Q: What surface of the target does the binder cover?

A: The target is a DUF3850 domain-containing protein from Ruminococcus. The binder, a nanobody, covers a patch of strands and neighboring loops where hydrophobic side chains lie among charged and polar ones. All structures and outcomes here are computer predictions, and none has been confirmed by experiment.

Q: The target sequence is MLHDLKIAPEWFETVISGIKTFEVRREDDKVFHPNDVLQLREFDGKKYTGRQCIADVRFVLRGEYCRDGYCIMSIVVRDRADRALDIKPCPFCPEGKGKLEKTGNLIYVKCDTCGATGTCVAIAENYCANDAAIELWNRRSNK

The starting nanobody is DVQLVESGGGLVQPGGSLRLSCAASESTLANYFLAWYRQGPGEQRELVAVILRNGGADYADSVKGRFTISRDNAKNMVYLLMSNLRPEDTAVYYCNRNNGKPWGQGTQVTVSS

The predicted pose of the binder on its target:
Amino acid sequence: MLHDLKIAPEWFETVISGIKTFEVRREDDKVFHPNDVLQLREFDGKKYTGRQCIADVRFVLRGEYCRDGYCIMSIVVRDRADRALDIKPCPFCPEGKGKLEKTGNLIYVKCDTCGATGTCVAIAENYCANDAAIELWNRRSNK
Amino acid sequence: DVQLVESGGGLVQPGGSLRLSCAASESTLANYFLAWYRQGPGEQRELVAVILRNGGADYADSVKGRFTISRDNAKNMVYLLMSNLRPEDTAVYYCNRNNGKPWGQGTQVTVSS
Repeated sequence: MLHDLKIAPEWFETVISGIKTFEVRREDDKVFHPNDVLQLREFDGKKYTGRQCIADVRFVLRGEYCRDGYCIMSIVVRDRADRALDIKPCPFCPEGKGKLEKTGNLIYVKCDTCGATGTCVAIAENYCANDAAIELWNRRSNK
Repeated sequence: DVQLVESGGGLVQPGGSLRLSCAASESTLANYFLAWYRQGPGEQRELVAVILRNGGADYADSVKGRFTISRDNAKNMVYLLMSNLRPEDTAVYYCNRNNGKPWGQGTQVTVSS
């Protein structure tokens, strides 16, 4: 099941850094299960900041160790968008656009017109290889 | 980027199908999470589906098995294929990158019994 949840900025930082590998939630209208998916959207109390991550629920703890109506979930971040990074134009094509591409466990930016590629980044758990690949591409493109 | 433009809504009978489209003029949609939301009459906006930057997709239980989110990188489009539509799927449908930018106008889907 896919859940859309708010998360405070301080907690978002600890989740995306890999320090906080769990979530504590009240189960009013929602019930959480192993293999559920969380869309965690950073909310500062007034607005969504534009940062978000996708996390998989691996385990759910309930009962005597939790406050009534609450559960504790073990989570693993699958993907995140914690920066508003734009992919800069291709340095070789006036109209080429860079796109994220995956080959095996490697992520990189590739131009959709001339086929130029940025530096490949290995996919690793709790690491945003997508953003790293974009940053490496953007360092080469100074347009 | 300016804003995303939703299209493809309309009136259909129960059991029918529609394909919604999400387009951007300046940004490359393949580089972002993109989510479809819907808001029924008198209801709060709810998350329907999400497509990740690597092409993975996840769905709300209410639409799982009936709806498919997909991406066409060559056309810079994200789609929501809705099958076996029900009256309760009647809503305005929105796509959004969840990057703090405003919502688009949405596209109305009406499933008339």

How are the residues numbered?

A: Sequentially along each chain, with no antibody numbering scheme. Every replacement is in the binder, and each trial is compared with the parent sequence, meaning the best design so far.

Q: The opening trial is R53G in CDR2. R53 forms salt bridges with the target's D79 and D131, hydrogen bonds to its R80 backbone and rests against its N130. Does R53G reduce the predicted affinity?

A: Yes, sharply, and no reliable binding mode emerges. Glycine has no side chain to pair with the two aspartates, so the binder probably loses an anchor.

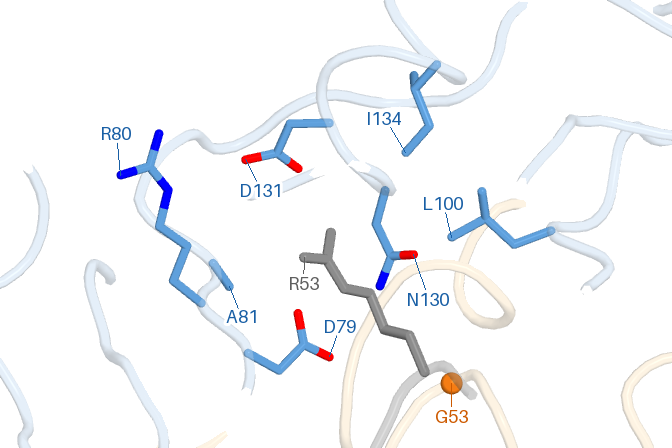
R53G overlaid on the parent's pose, with the old side chain gray, the new residue orange and target residues, including D79, R80 and D131, blue. Only one of the repeated predictions is pictured each time, with dashes for its possible hydrogen bonds; the discussion ignores those that don't recur across predictions.

Q: In CDR3, N98 lies against the target's R41 and Q52 and hydrogen bonds to both. Give a verdict on N98Q: tighter, looser or the same?

A: Much looser, by prediction, with the binder's placement left uncertain. Glutamine keeps the amide but is one carbon longer, which may push it out of position for those bonds.

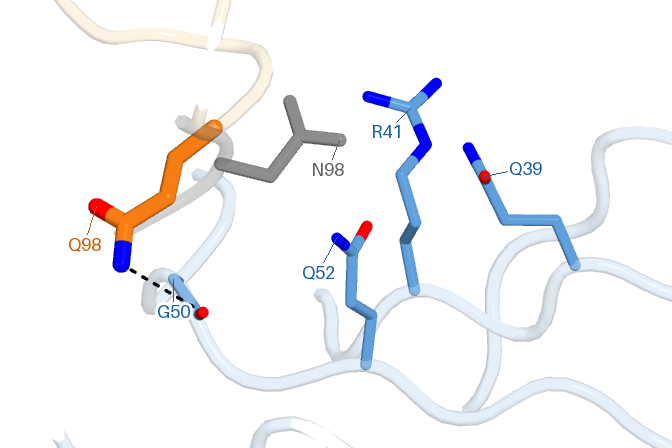
N98Q beside the target's Q39, R41, G50 and Q52.

Q: L52 in CDR2 nestles against the target's I54, R78 and D79. Is L52Y deleterious to binding?

A: Yes, it is predicted to be severely deleterious, and no convincing complex forms. A rigid, hydroxyl-tipped ring may be too bulky for a space that suits leucine.

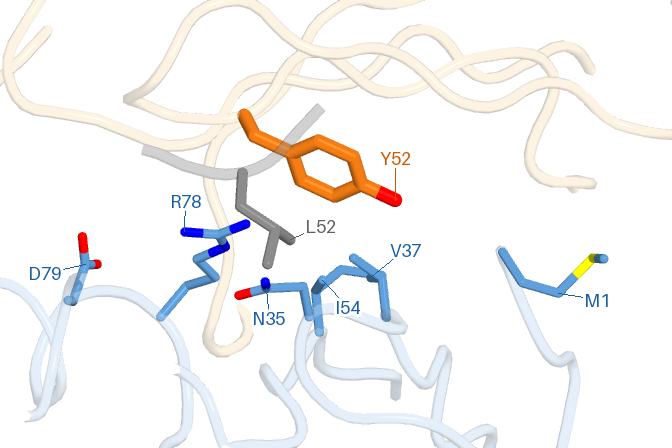
L52Y near the target's V37, I54, R78 and D79.

Q: Y59 in CDR2 only grazes the target's M1 and L2. True or false: the Y59F variant would outperform the parent sequence.

A: True, it is predicted to bind better, and it becomes the parent sequence. F59 grazes the same residues. Elsewhere, the binder's Y32 and R97 pick up contact with the target's A84, while R97 loses a backbone hydrogen bond to the target's Q52. These contacts do not explain why dropping the hydroxyl helps.

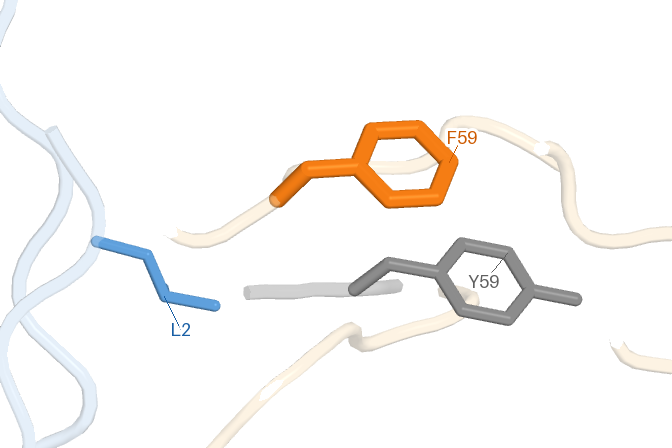
Y59F next to the target's L2.

Q: N99 in CDR3 sits against the target's A84. Say what N99S does to the interaction.

A: Nothing notable; the modelled interaction holds, and the parent sequence stays. S99 touches the target's R41 and Y48 and hydrogen bonds to its Q52. However, the binder's Y37 and N98 lose hydrogen bonds to the target's R41 and Q39, respectively, so gains and losses may cancel.

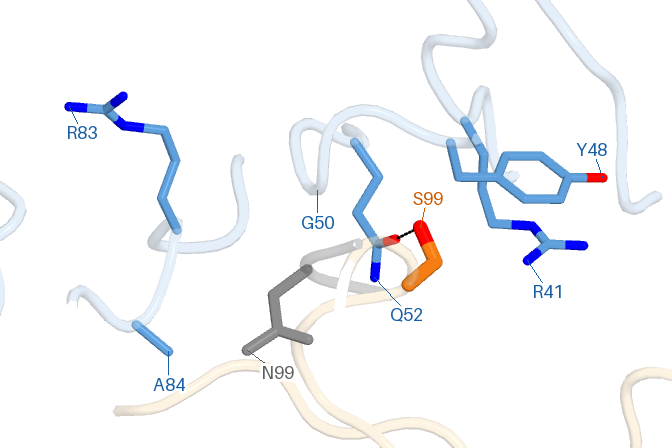
N99S among the target's R41, Y48, Q52 and A84.

Q: L52Y is now tried with F59 in place. L52 still meets the target's I54, R78 and D79. Does it reduce affinity in this setting?

A: Yes, predicted affinity again falls steeply, with no dependable pose. The repeat suggests that the trouble lies in tyrosine's own fit at this site.

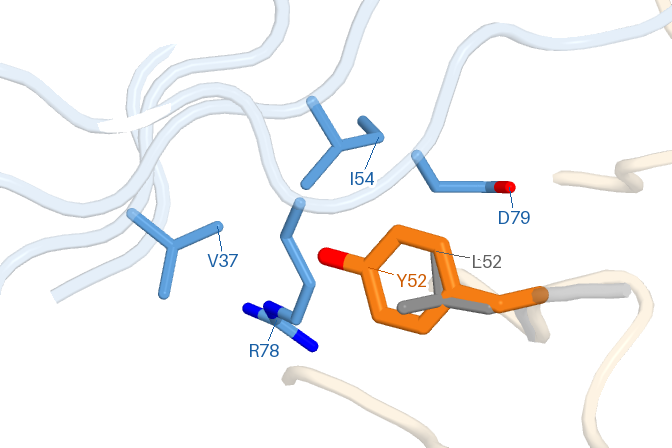
L52Y superimposed on the parent's pose, near the target's I54, R78 and D79.

Q: F33 in CDR1 presses against the target's Q52, I54 and A81. What is the verdict on F33P: tighter, looser or the same?

A: Far looser in the prediction, which cannot settle on a complex. Proline removes the aromatic surface covering that patch, and its constrained backbone may also distort the loop.

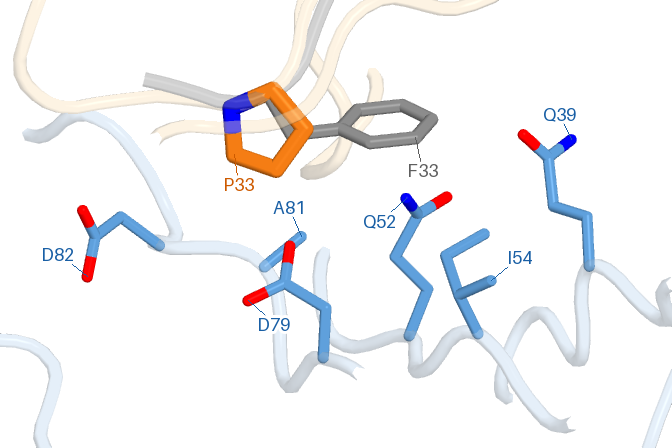
F33P placed on the parent's pose, near the target's Q52, I54 and A81.

Q: Y32 in CDR1 contacts the target's D82, A84 and N130 and hydrogen bonds to its D131. L52 meets the target's I54, R78 and D79, and R97 in CDR3 touches its A84. Is Y32H+L52W+R97V deleterious?

A: Yes, strongly so by prediction, and no trustworthy pose remains. Tryptophan at 52 is a plausible cause, given how tyrosine fares there, but the three effects cannot be separated.

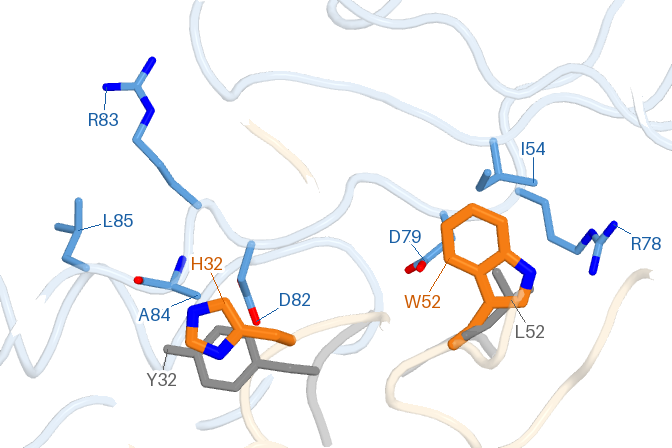
Y32H and L52W overlaid on the parent's pose, with the target's I54, R78, D79, D82 and A84.

Q: In CDR2, G56 has no lasting target contact, while D58 touches the target's V37 and forms a salt bridge with its R78. N99 sits against the target's A84. True or false: G56E+D58E+N99S would outperform the parent sequence.

A: True, it is expected to bind better, and all three replacements carry forward. The binder shifts on the target. E56 forms salt bridges with the target's R78 and K102. E58 keeps the bridge to R78 and lies against the target's L2, V37 and R78. S99 hydrogen bonds to the target's R41 and Q52 and touches its Y48.

Since N99S alone is neutral, the glutamates probably contribute, their long acidic side chains suiting this basic spot. Neither is isolated by this trial.

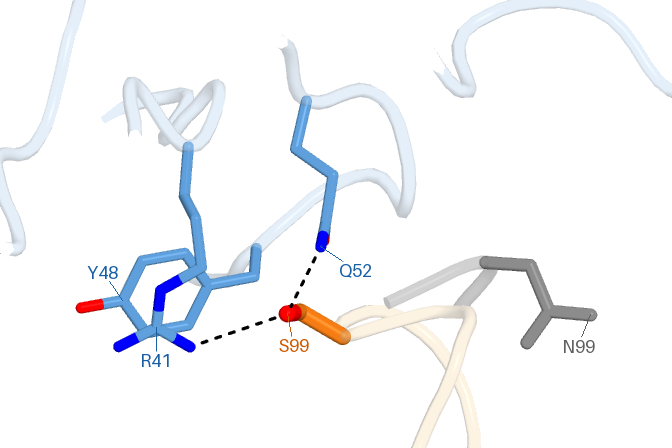
N99S with the earlier binder laid onto the new pose, beside the target's R41, Y48 and Q52.

Q: L52 still meets the target's I54, R78 and D79, E56 pairs with its R78 and K102, and F59 brushes its L2. What does L52Y+E56N+F59W do to the interaction?

A: It greatly loosens the predicted interaction, leaving no credible placement. E56N removes a charge, but L52Y alone has a similar effect on earlier parents, so little can be inferred about the other two replacements.

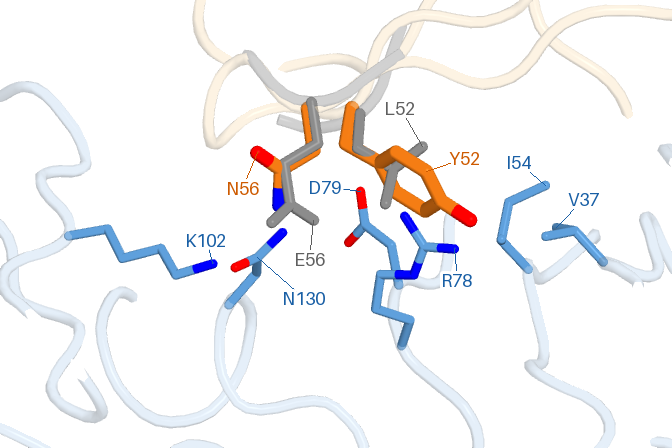
L52Y and E56N superimposed on the parent's pose, near the target's I54, R78, D79 and K102.

Q: N31 in CDR1 touches the target's I87, F33 covers its Q52, I54 and A81, and E56 pairs with its R78 and K102. Does N31L+F33T+E56S reduce affinity?

A: Yes, the computed drop is large, and the binding mode is unresolved. Losing the ring at 33 would fit the proline result, but an amide and a charge disappear too, so no single replacement can be blamed.

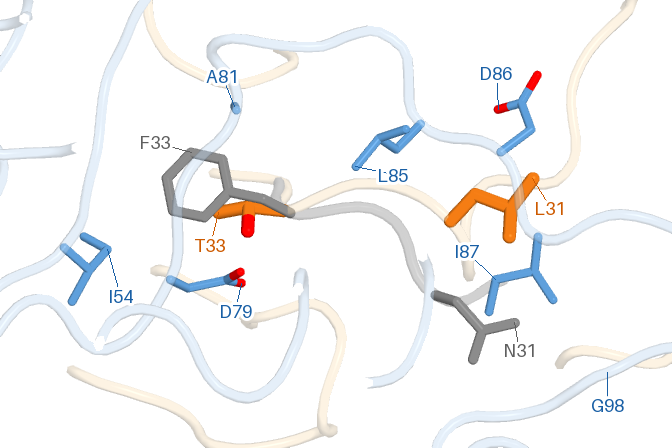
N31L and F33T placed on the parent's pose, with the target's I54, A81, L85 and I87.

Q: T28 in CDR1 has no persistent contact with the target in this parent. Give a verdict on T28D: tighter, looser or the same?

A: About the same, as modelled, and it is not kept. D28 finds no steady partner either, which probably explains the tolerance. The binder's F33 adds contacts with the target's C53, D79 and R80, without clear benefit.

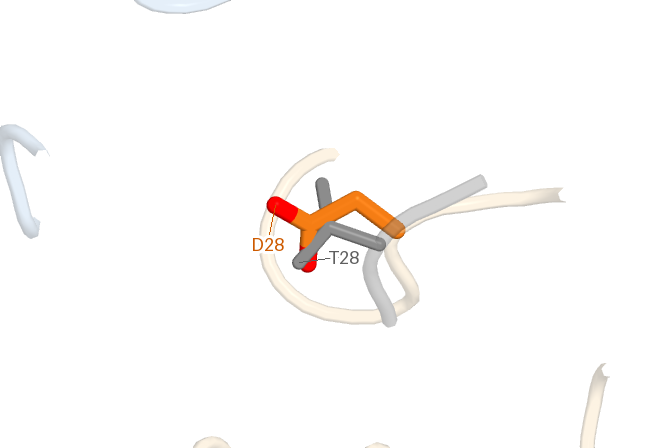
T28D, with no target residue close enough to be drawn.

Q: E58 lies against the target's L2, V37 and R78 and forms a salt bridge with that arginine. Is E58L deleterious to binding?

A: Yes, it is predicted to be deleterious, though less so than the replacements that leave the pose in doubt. L58 touches the target's L2 and I54, but the salt bridge is gone. The binder's V50 loses contact with the target's L2 and I54, and L52 loses the target's R78, although F33 gains some contacts. Hydrophobic packing here seems a poor substitute for the charge pair.

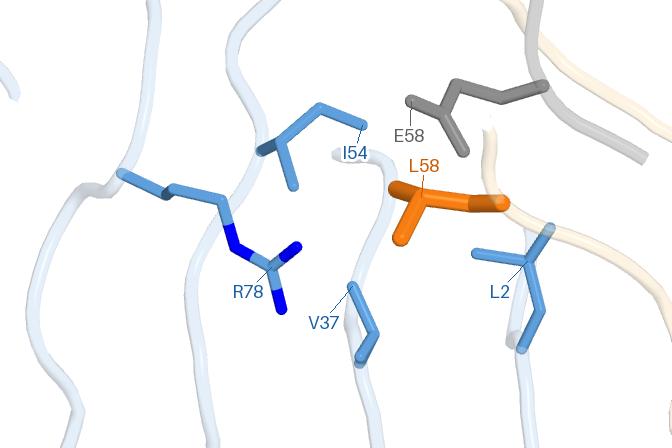
E58L among the target's L2, V37, I54 and R78.

Q: N54 in CDR2 rests on the target's I107 and N130. True or false: the N54Q variant would outperform the parent sequence.

A: False, the two are predicted to roughly tie, so N54 stays. The new glutamine only skims the target's D79 and N130. The binder's R97 regains its backbone hydrogen bond to the target's Q52, while S99 loses its own bond to that residue. This position seems to have room for a longer amide.

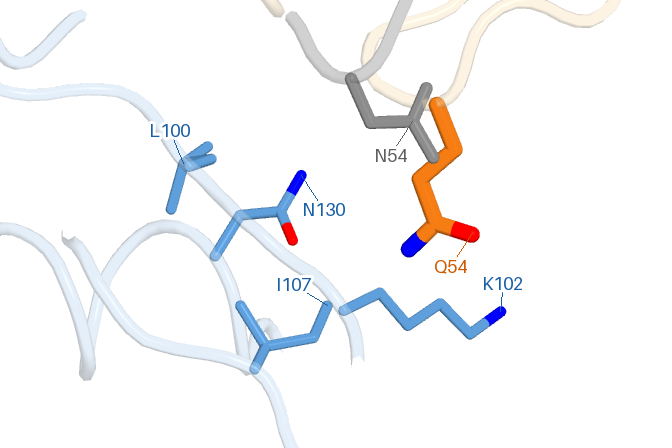
N54Q near the target's L100, K102, I107 and N130.

Q: N31 touches the target's I87, and Y32 its D86. R53 forms salt bridges with the target's D79 and D131 and hydrogen bonds involving its D79 and R80. Say what N31M+Y32N+R53Y does to the interaction.

A: It loosens the modelled interaction drastically, and no firm pose is found. Tyrosine, like glycine, cannot supply the positive charge at 53. That may be enough, though the two CDR1 replacements could also contribute.

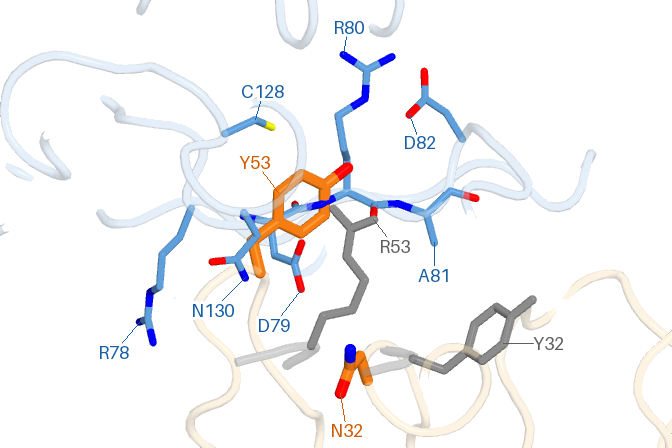
Y32N and R53Y overlaid on the parent's pose, near the target's D79, R80, D82 and N130.

Q: L34 in CDR1 makes no sustained contact with the target. Does L34V reduce the binder's affinity?

A: No, it raises the predicted affinity and joins the parent sequence. V34 stays clear of the target too, but CDR1 gains hydrogen bonds: S27 and the backbone of T28 reach the target's D86, and N31 reaches its L85 backbone. The smaller, branched side chain may let the loop settle into a better position.

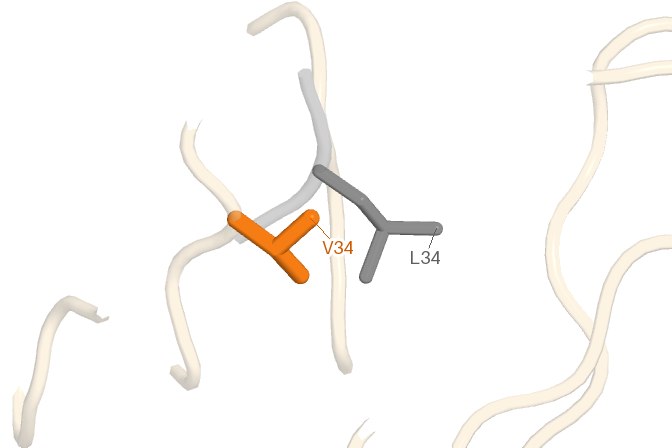
L34V, with no target residue near enough to appear.

Q: N31 now hydrogen bonds to the target's L85 backbone and lies against its L85 and I134. What is the verdict on N31L: tighter, looser or the same?

A: Looser, by prediction, so N31 stays. L31 makes only glancing contact with the target's L85. The binder's S27 and T28 lose their bonds to the target's D86, and Y32 stops packing against L85. Leucine's side chain cannot hydrogen bond, which suggests that the amide helps hold this stretch of CDR1 in place.

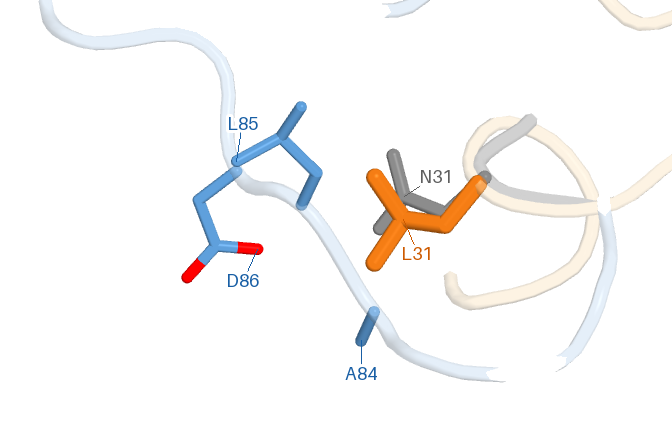
N31L with the earlier binder laid onto the new pose, beside the target's A84, L85 and D86.

Q: Which design is best overall?

A: The one carrying L34V+G56E+D58E+Y59F+N99S. It is predicted to bind far better than the starting nanobody, with a confidently modelled interface.

Its sequence is DVQLVESGGGLVQPGGSLRLSCAASESTLANYFVAWYRQGPGEQRELVAVILRNGEAEFADSVKGRFTISRDNAKNMVYLLMSNLRPEDTAVYYCNRNSGKPWGQGTQVTVSS

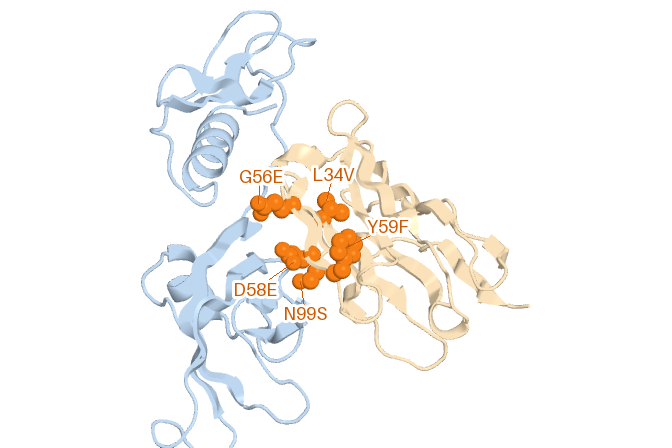
The whole final complex, with the target pale blue, the binder pale orange and side chains that differ from the start as orange spheres.

Q: What does this target want from a binder?

A: The predictions favor a hydrophobic center bordered by matched charges. The binder's F33 and L52 both lie on the target's I54, with an aromatic ring preferred at 33 and a compact aliphatic side chain at 52. Arginine at 53 pairs with the target's D79 and D131. Glutamates at 56 and 58 face the target's R78, with the more direct evidence for an acid at 58.

In CDR1, the predictions favor asparagine at 31 for the target's L85 backbone, with valine at 34 apparently helping the loop indirectly. Asparagine is preferred to glutamine at 98, at least in the starting design, and phenylalanine is favored at 59 for unclear reasons. Positions 28, 54 and 99 tolerate the single replacements tried.

The changes to avoid, by these predictions, are large rings at 52, loss of the aromatic ring at 33 or the charge at 53, and leucine in place of the polar side chains at 31 and 58.